Interviewer: The starting design is a nanobody against ACP phosphodiesterase from Halioglobus, with residues numbered sequentially along each chain rather than by an antibody scheme.

Target: MNHLAHFHLAWPDRALVVGGLEGDYLKGPLPDDIDAGLRRGVRLHRLVDAYTDHHPTIAALRAKFPPELRRFAGILTDLAFDHYLTRHWETYSDLRLEDFTQMTYLSLQEHRSLLSPPARRMAQRMQDYDILSAYGDWHAVPASASRVGEKLRRGNPLTATAPALEKLRPELESAFLDFYPKLLAYAGQQRSDLAADN

Starting nanobody: QVQLVESGGGSVQPGESLRLSCQASGRIFSRMSMAWYRQAPGKQRELVARITRRSGTNYGDSAWGRFTISRDNTRNTVYLQMTSLNVEDTAVYYCNGVEIFIGIFLELDEYWGRGTQVTVSS

Backbone model:
Amino acid sequence: MNHLAHFHLAWPDRALVVGGLEGDYLKGPLPDDIDAGLRRGVRLHRLVDAYTDHHPTIAALRAKFPPELRRFAGILTDLAFDHYLTRHWETYSDLRLEDFTQMTYLSLQEHRSLLSPPARRMAQRMQDYDILSAYGDWHAVPASASRVGEKLRRGNPLTATAPALEKLRPELESAFLDFYPKLLAYAGQQRSDLAADN
Amino acid sequence: QVQLVESGGGSVQPGESLRLSCQASGRIFSRMSMAWYRQAPGKQRELVARITRRSGTNYGDSAWGRFTISRDNTRNTVYLQMTSLNVEDTAVYYCNGVEIFIGIFLELDEYWGRGTQVTVSS
């Protein structure tokens, strides 16, 4: 899953929200002296990604990608699923999306001292440019994939994903609607287990 | 490729108003965060106003209460309405656009106009 989903699954626990961002930056064994709330948030982030990466619904969806894009299906699916989370937002939240994104930005700034320098910069960019709202635009998915492809190598297949993604839109949406309720239930259980261990 | 073209600059007297416009080429305007910056002679460039994709606004200290940023996505245009101008507002005003990408690996792409001169003198 991408940024919006990680924040939504962590909500309303502010420490889990902070770890929802930091989990993209803090890799490997967690330091012994890490803040306990941040530790739980990074662990939840990793559990969500591992559950997503190994789920049968995601494996079936990957097989529907053109062969040249299959090794990138995880990146493309993560972007697309956060987009479909915005499309179906009212099903999964009592908050308006605009209110959720603003409360998320405020939570990240209030806890900025827990964030690593690169995560702190990303949190500031999210607030300054309202980055989470960009998931609501379908065209941001192929455009962002193209940007990743340009960084990896000239001629990378990610630079030309728009036609394939447009053809796969129904499958991506159907897979999201099947998967996200299961991910919500899983994340809810993991949050309870992580709280009990502490 | 995006080009940003400013217009509406000129000379005015203190207390008067001006409206700056910036038109963007290309299809990506609706995905961009837009801003106005200014640079007075011998000073660092400073933020005047920013407007997000969803029209959320943020103002620099010098602009607060006197300037209004707005956007028209159908015309690919961002505006700066300036009122109660004073001599300290004399500067080159630059249109800025930031293309917003989603994901964890992405940096922002920044675009700048050539600027438009605003001169406030009695």

How does it sit?

Designer: Its CDR3 loop lies across a largely helical surface, touching the target's Tyr129, Ala134, Tyr135 and Arg147 and reaching Asp24. CDR1 and CDR2 cover the target's stretch from Asp128 to Asp137. All structures here are predicted, and each effect comes from comparing computed interfaces, not from measurement.

Interviewer: What does Ile104 to Arg do in the nanobody's CDR3?

Designer: The predicted effect is positive, and this mutant becomes the running best. Isoleucine only rests against the target's Asp24. Arginine forms salt bridges with Asp24, Asp49 and Asp78, and hydrogen bonds to His45 and the target's N-terminus. A long, positive side chain appears to suit this acidic patch.

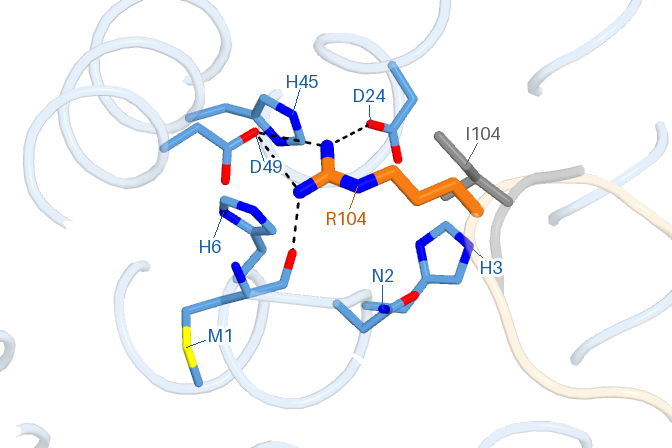
Ile104 to Arg, with the old side chain gray, the new one orange, and target residues including Asp24, His45 and Asp49 blue. The close-ups each come from a single predicted structure, whose polar contacts are dashed; the text goes by what most predictions agree on, which may be fewer bonds.

Interviewer: And Arg53 to Lys in CDR2, with Asp109 to Gly in CDR3?

Designer: The pair scores below the running best. Lysine loses arginine's hydrogen bonds to the target's Ser133, and glycine gives up the salt bridge to its Arg147. The nanobody's Arg104 also sheds hydrogen bonds. Neither mutation can be blamed alone.

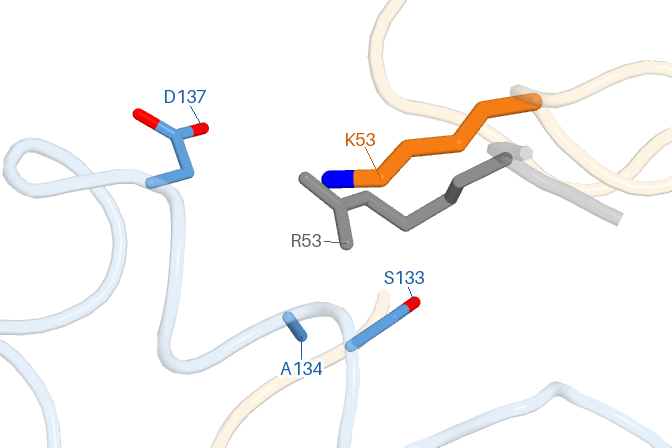
Arg53 to Lys beside the target's Ser133, Ala134 and Asp137.

Interviewer: What about Leu108 to Val in CDR3?

Designer: The modelled interface holds level, so leucine stays. It leans on the target's Tyr129, while the shorter valine just grazes Arg125, suggesting that this packing is dispensable.

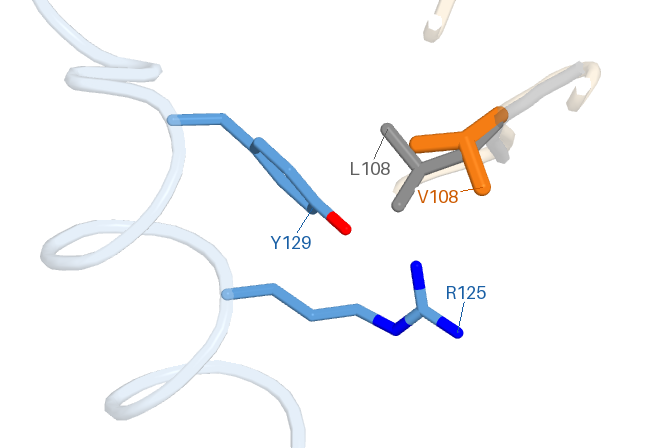
Leu108 to Val near the target's Arg125 and Tyr129.

Interviewer: Suppose Gly103 and Arg104 both go to Tyr?

Designer: That mutant underperforms badly in silico. Tyr103 reaches the target's Ile75, Leu79 and Val148, but glycine's backbone hydrogen bonds to His3 and Tyr135 disappear. Tyr104 finds no lasting partner. The new hydrophobic packing probably cannot repay the lost polar network.

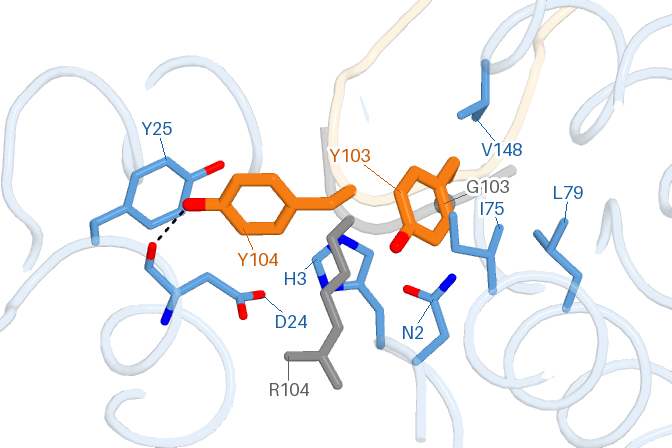
Gly103 to Tyr and Arg104 to Tyr, with the target's His3, Asp24, Ile75, Leu79 and Val148.

Interviewer: How does Met32 to Leu fare in CDR1?

Designer: It scores about the same and is not kept. Neither side chain makes sustained contact with the target.

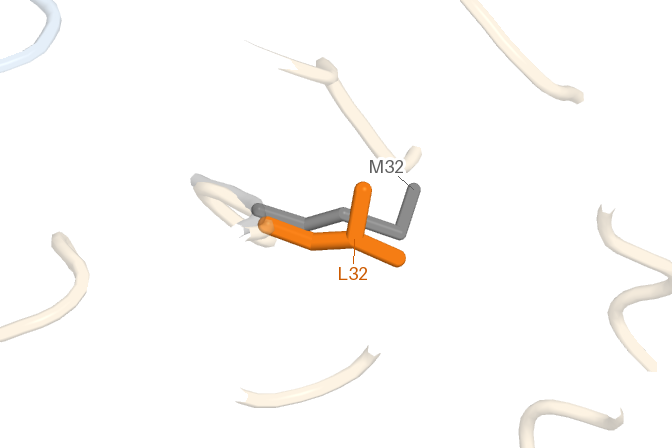
Met32 to Leu, with no target residue near enough to draw.

Interviewer: And Arg50 to Tyr in CDR2, with Phe101 to Gly in CDR3?

Designer: The modelled interface deteriorates sharply. Tyr50 loses arginine's contact with the target's Tyr129, and glycine cannot replace the ring lying against its Ala143, Ser144 and Arg147. The nanobody's Glu99 gains a salt bridge to Arg147, apparently too little to offset the combined losses.

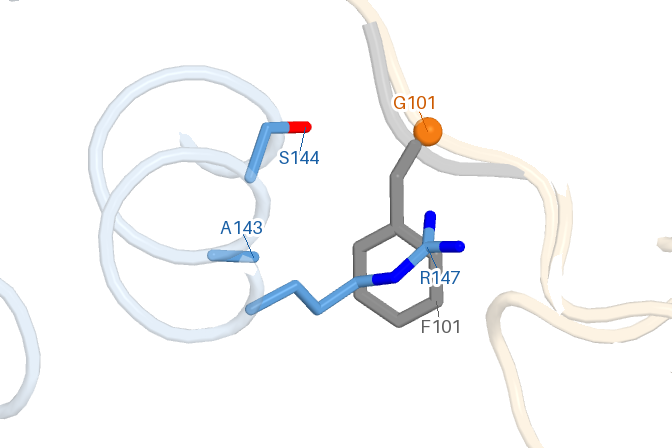
Phe101 to Gly opposite the target's Ala143, Ser144 and Arg147.

Interviewer: What happens with Ser33 to Val in CDR1 and Ile102 to Pro in CDR3?

Designer: This mutant outperforms the running best in silico, so both mutations carry forward with Arg104. Valine meets the target's Tyr129 as serine does, but with a more hydrophobic surface. Proline gives up the target's Leu79 and Val141 while keeping Ala134, Tyr135, Ala140 and the backbone hydrogen bond to Ser144. It may stiffen the loop in a useful shape, though either mutation could supply the gain.

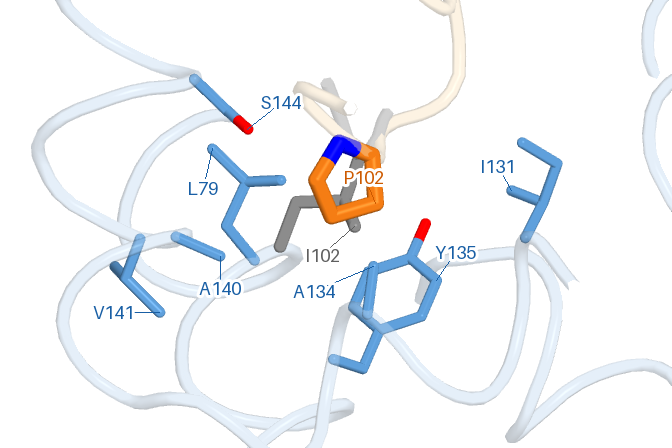
Ile102 to Pro among the target's Leu79, Ala134, Tyr135, Ala140 and Ser144.

Interviewer: From there, Arg54 to Glu in CDR2 with Leu106 to Ile in CDR3?

Designer: The predicted effect is negative. Arg54 touches the target's Glu98, hydrogen bonds to Thr101 and pairs with Asp130; glutamate merely brushes Ser133. Ile106 keeps the target's Met122 and Ile131, trading Arg125 for His3 and Met126. Repulsion between Glu54 and its acidic neighbours is plausible, but the mutations are not separated.

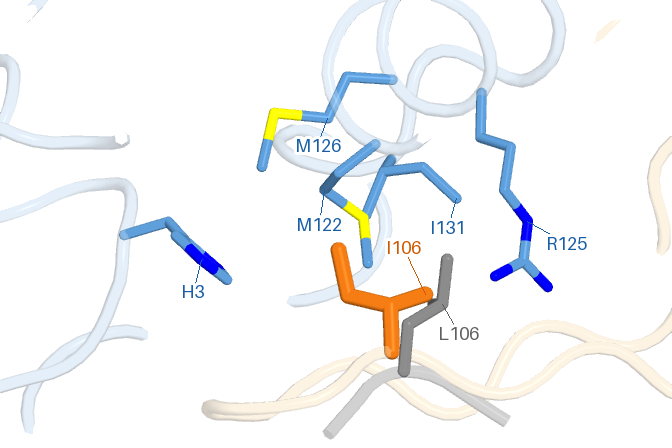
Leu106 to Ile beside the target's His3, Met122, Arg125, Met126 and Ile131.

Interviewer: And Arg53 to Ile by itself?

Designer: The predicted effect is neutral, so arginine remains. A hydrogen bond to the backbone of the target's Ser133 gives way to packing against Ala134. The nanobody's Arg54 also lets go of Thr101 and Asp130, hinting that those links matter little.

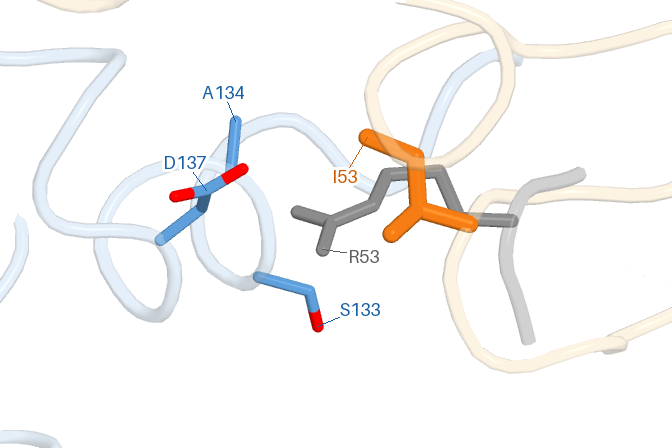
Arg53 to Ile near the target's Ser133, Ala134 and Asp137.

Interviewer: What of Phe101 to Ser with Asp109 to Asn?

Designer: It scores far below the running best. The prediction finds no reliable placement for the nanobody, so new contacts cannot be read. The mutations remove both a ring and a negative charge that engage the target's Arg147.

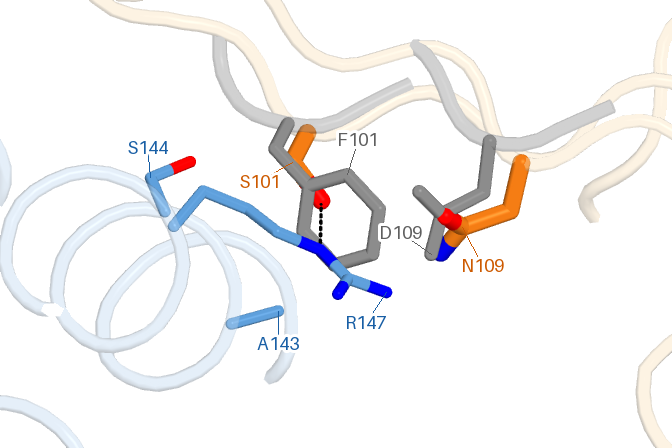
Phe101 to Ser and Asp109 to Asn, with the target's Ala143, Ser144 and Arg147.

Interviewer: How about Asn58 to Ser in CDR2?

Designer: The modelled interface is essentially unchanged, and the mutation is dropped. Asparagine only skims the target's Asp128, and serine has no regular partner, so little seems at stake.

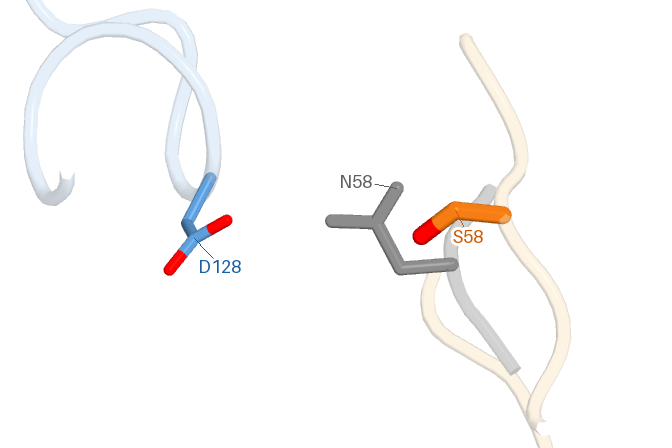
Asn58 to Ser near the target's Asp128.

Interviewer: And Asp109 to Tyr alone?

Designer: It performs on a par with the running best, which stands. Tyrosine loses the salt bridge to the target's Arg147 and gains nothing stable. That bridge therefore looks optional, casting suspicion on the loss of Phe101 in the Ser101 and Asn109 mutant.

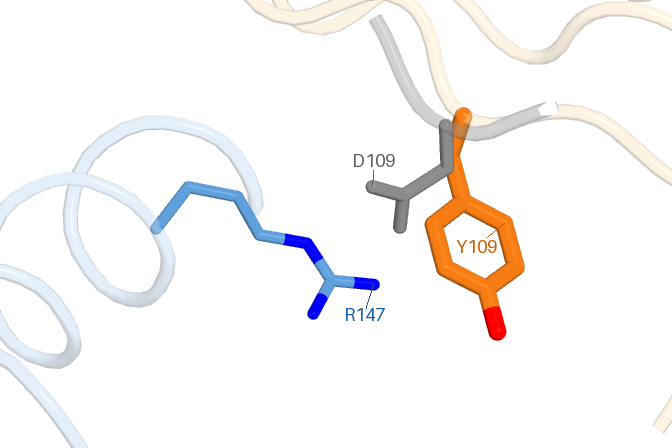
Asp109 to Tyr beside the target's Arg147.

Interviewer: What comes of Thr52 to Arg in CDR2 with Gly103 to Gln?

Designer: The predicted effect is strongly negative. Arg52 swaps contact with the target's Asp130 for a hydrogen bond to the Asp128 backbone. Gln103 reaches its Leu79 and Val148 but loses the backbone bond to Tyr135, as Tyr103 does. The loop may need glycine's small size and flexibility here, although neither replacement comes alone.

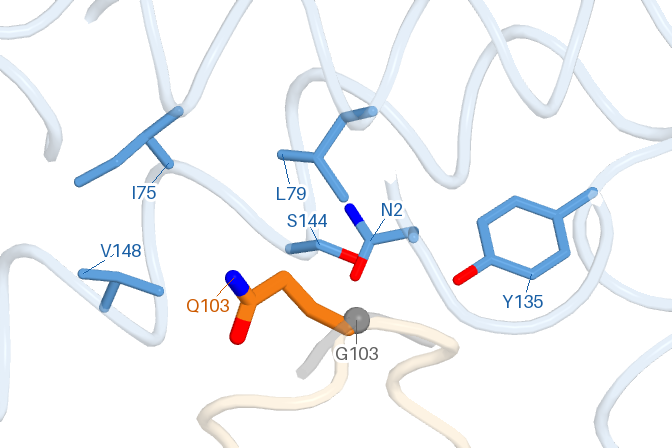
Gly103 to Gln among the target's Leu79, Tyr135 and Val148.

Interviewer: And Ile100 to Met in CDR3?

Designer: The modelled interface deteriorates. Both side chains touch the target's Tyr129 and Ile131, but methionine misses Ala134. Branched, compact isoleucine probably fills this hydrophobic spot better than a flexible chain does.

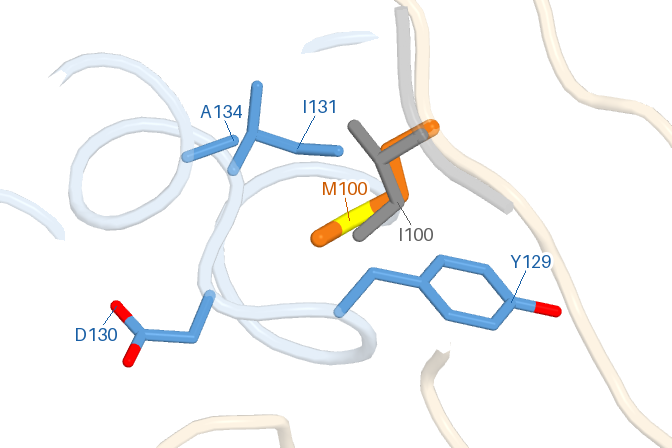
Ile100 to Met against the target's Tyr129, Ile131 and Ala134.

Interviewer: What about Val33 to Ala with Phe101 to Tyr?

Designer: That pair underperforms in silico. Alanine still meets the target's Tyr129, and tyrosine still covers Ala143, Ser144 and Arg147. The nanobody's Arg54 loses polar links, but it does so harmlessly in the Ile53 mutant, so the contacts leave this decline unexplained.

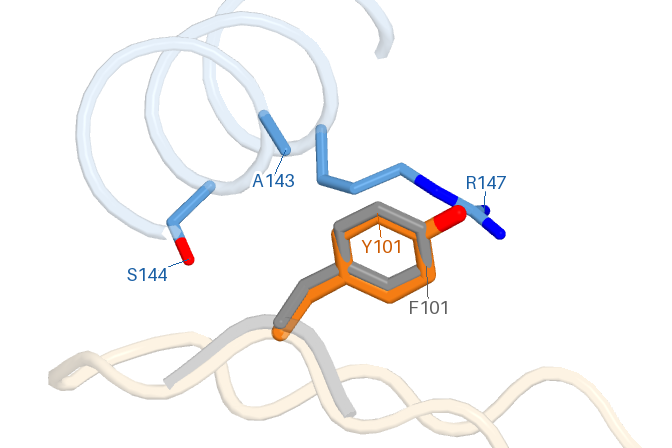
Phe101 to Tyr against the target's Ala143, Ser144 and Arg147.

Interviewer: How does Pro102 to Lys compare?

Designer: It scores far below the running best. Lysine gains a salt bridge with the target's Asp82 but abandons Ala134 and Ala140. The whole nanobody shifts, and its Arg31 loses the target's Asp137. A site that accepts isoleucine and proline seems ill suited to a long, charged chain.

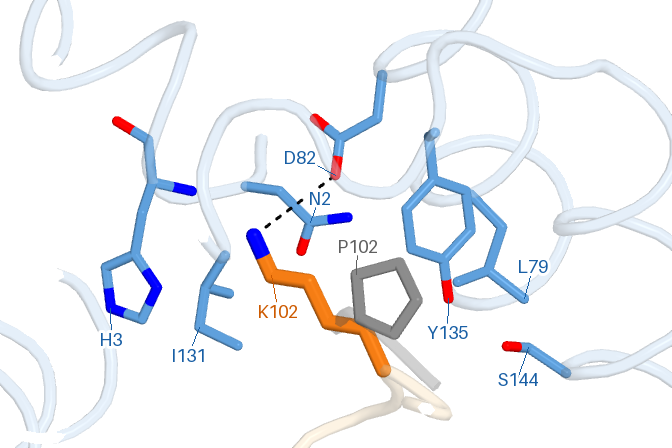
Pro102 to Lys, with the target's Leu79, Asp82, Tyr135 and Ser144.

Interviewer: And Arg53 to Ile together with Arg54 to Val?

Designer: There is no appreciable predicted effect, so both arginines stay. Ile53 rests on the target's Ser133 and Ala134, while Val54 keeps only Ser133, giving up Glu98, Thr101 and Asp130. Positive charge thus seems unnecessary here, though negative charge at 54 may still be unwelcome.

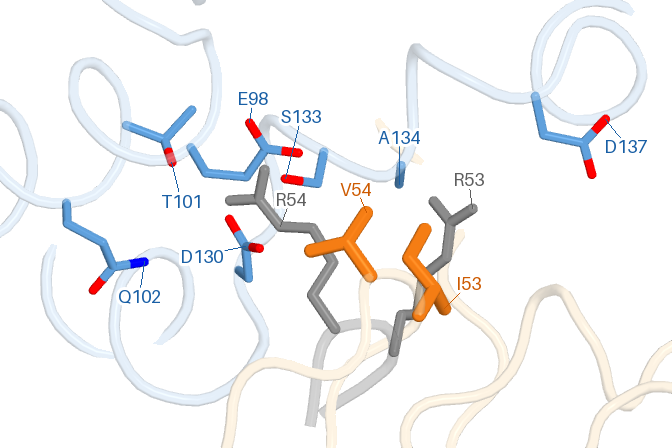
Arg53 to Ile and Arg54 to Val near the target's Glu98, Thr101, Asp130, Ser133 and Ala134.

Interviewer: Which design comes out best overall?

Designer: The one carrying Ser33 to Val, Ile102 to Pro and Ile104 to Arg. It scores far above the start, with a confidently predicted interface, though whether it really binds is unknown.

Final nanobody: QVQLVESGGGSVQPGESLRLSCQASGRIFSRMVMAWYRQAPGKQRELVARITRRSGTNYGDSAWGRFTISRDNTRNTVYLQMTSLNVEDTAVYYCNGVEIFPGRFLELDEYWGRGTQVTVSS

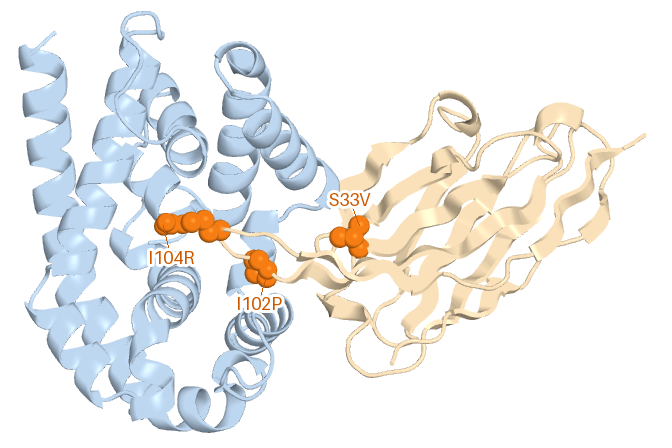
The final complex, with the target pale blue, the nanobody pale orange, and side chains that differ from the start as orange spheres.

Interviewer: So what does this target want from a binder?

Designer: The predictions favor an interface carried by CDR3 positions 100 to 104. Arginine at 104 suits the target's acidic Asp24 and Asp49, and isoleucine at 100 fits against its Tyr129, Ile131 and Ala134. Proline at 102, arriving together with valine at 33, is favored beside the target's Tyr135 and Ala140. Phenylalanine at 101, against the target's Arg147, and glycine at 103, bonded to its Tyr135, look worth keeping, though that evidence comes from paired mutations.

The nanobody's positions 32, 53, 54, 58, 108 and 109 each tolerate a substitution without predicted gain. The predictions argue against lysine at 102 and methionine at 100 and, less directly, against shrinking 101, enlarging 103, removing the charge at 104 or putting an acid at 54. A new salt bridge is unlikely to help if it displaces the loop's close packing.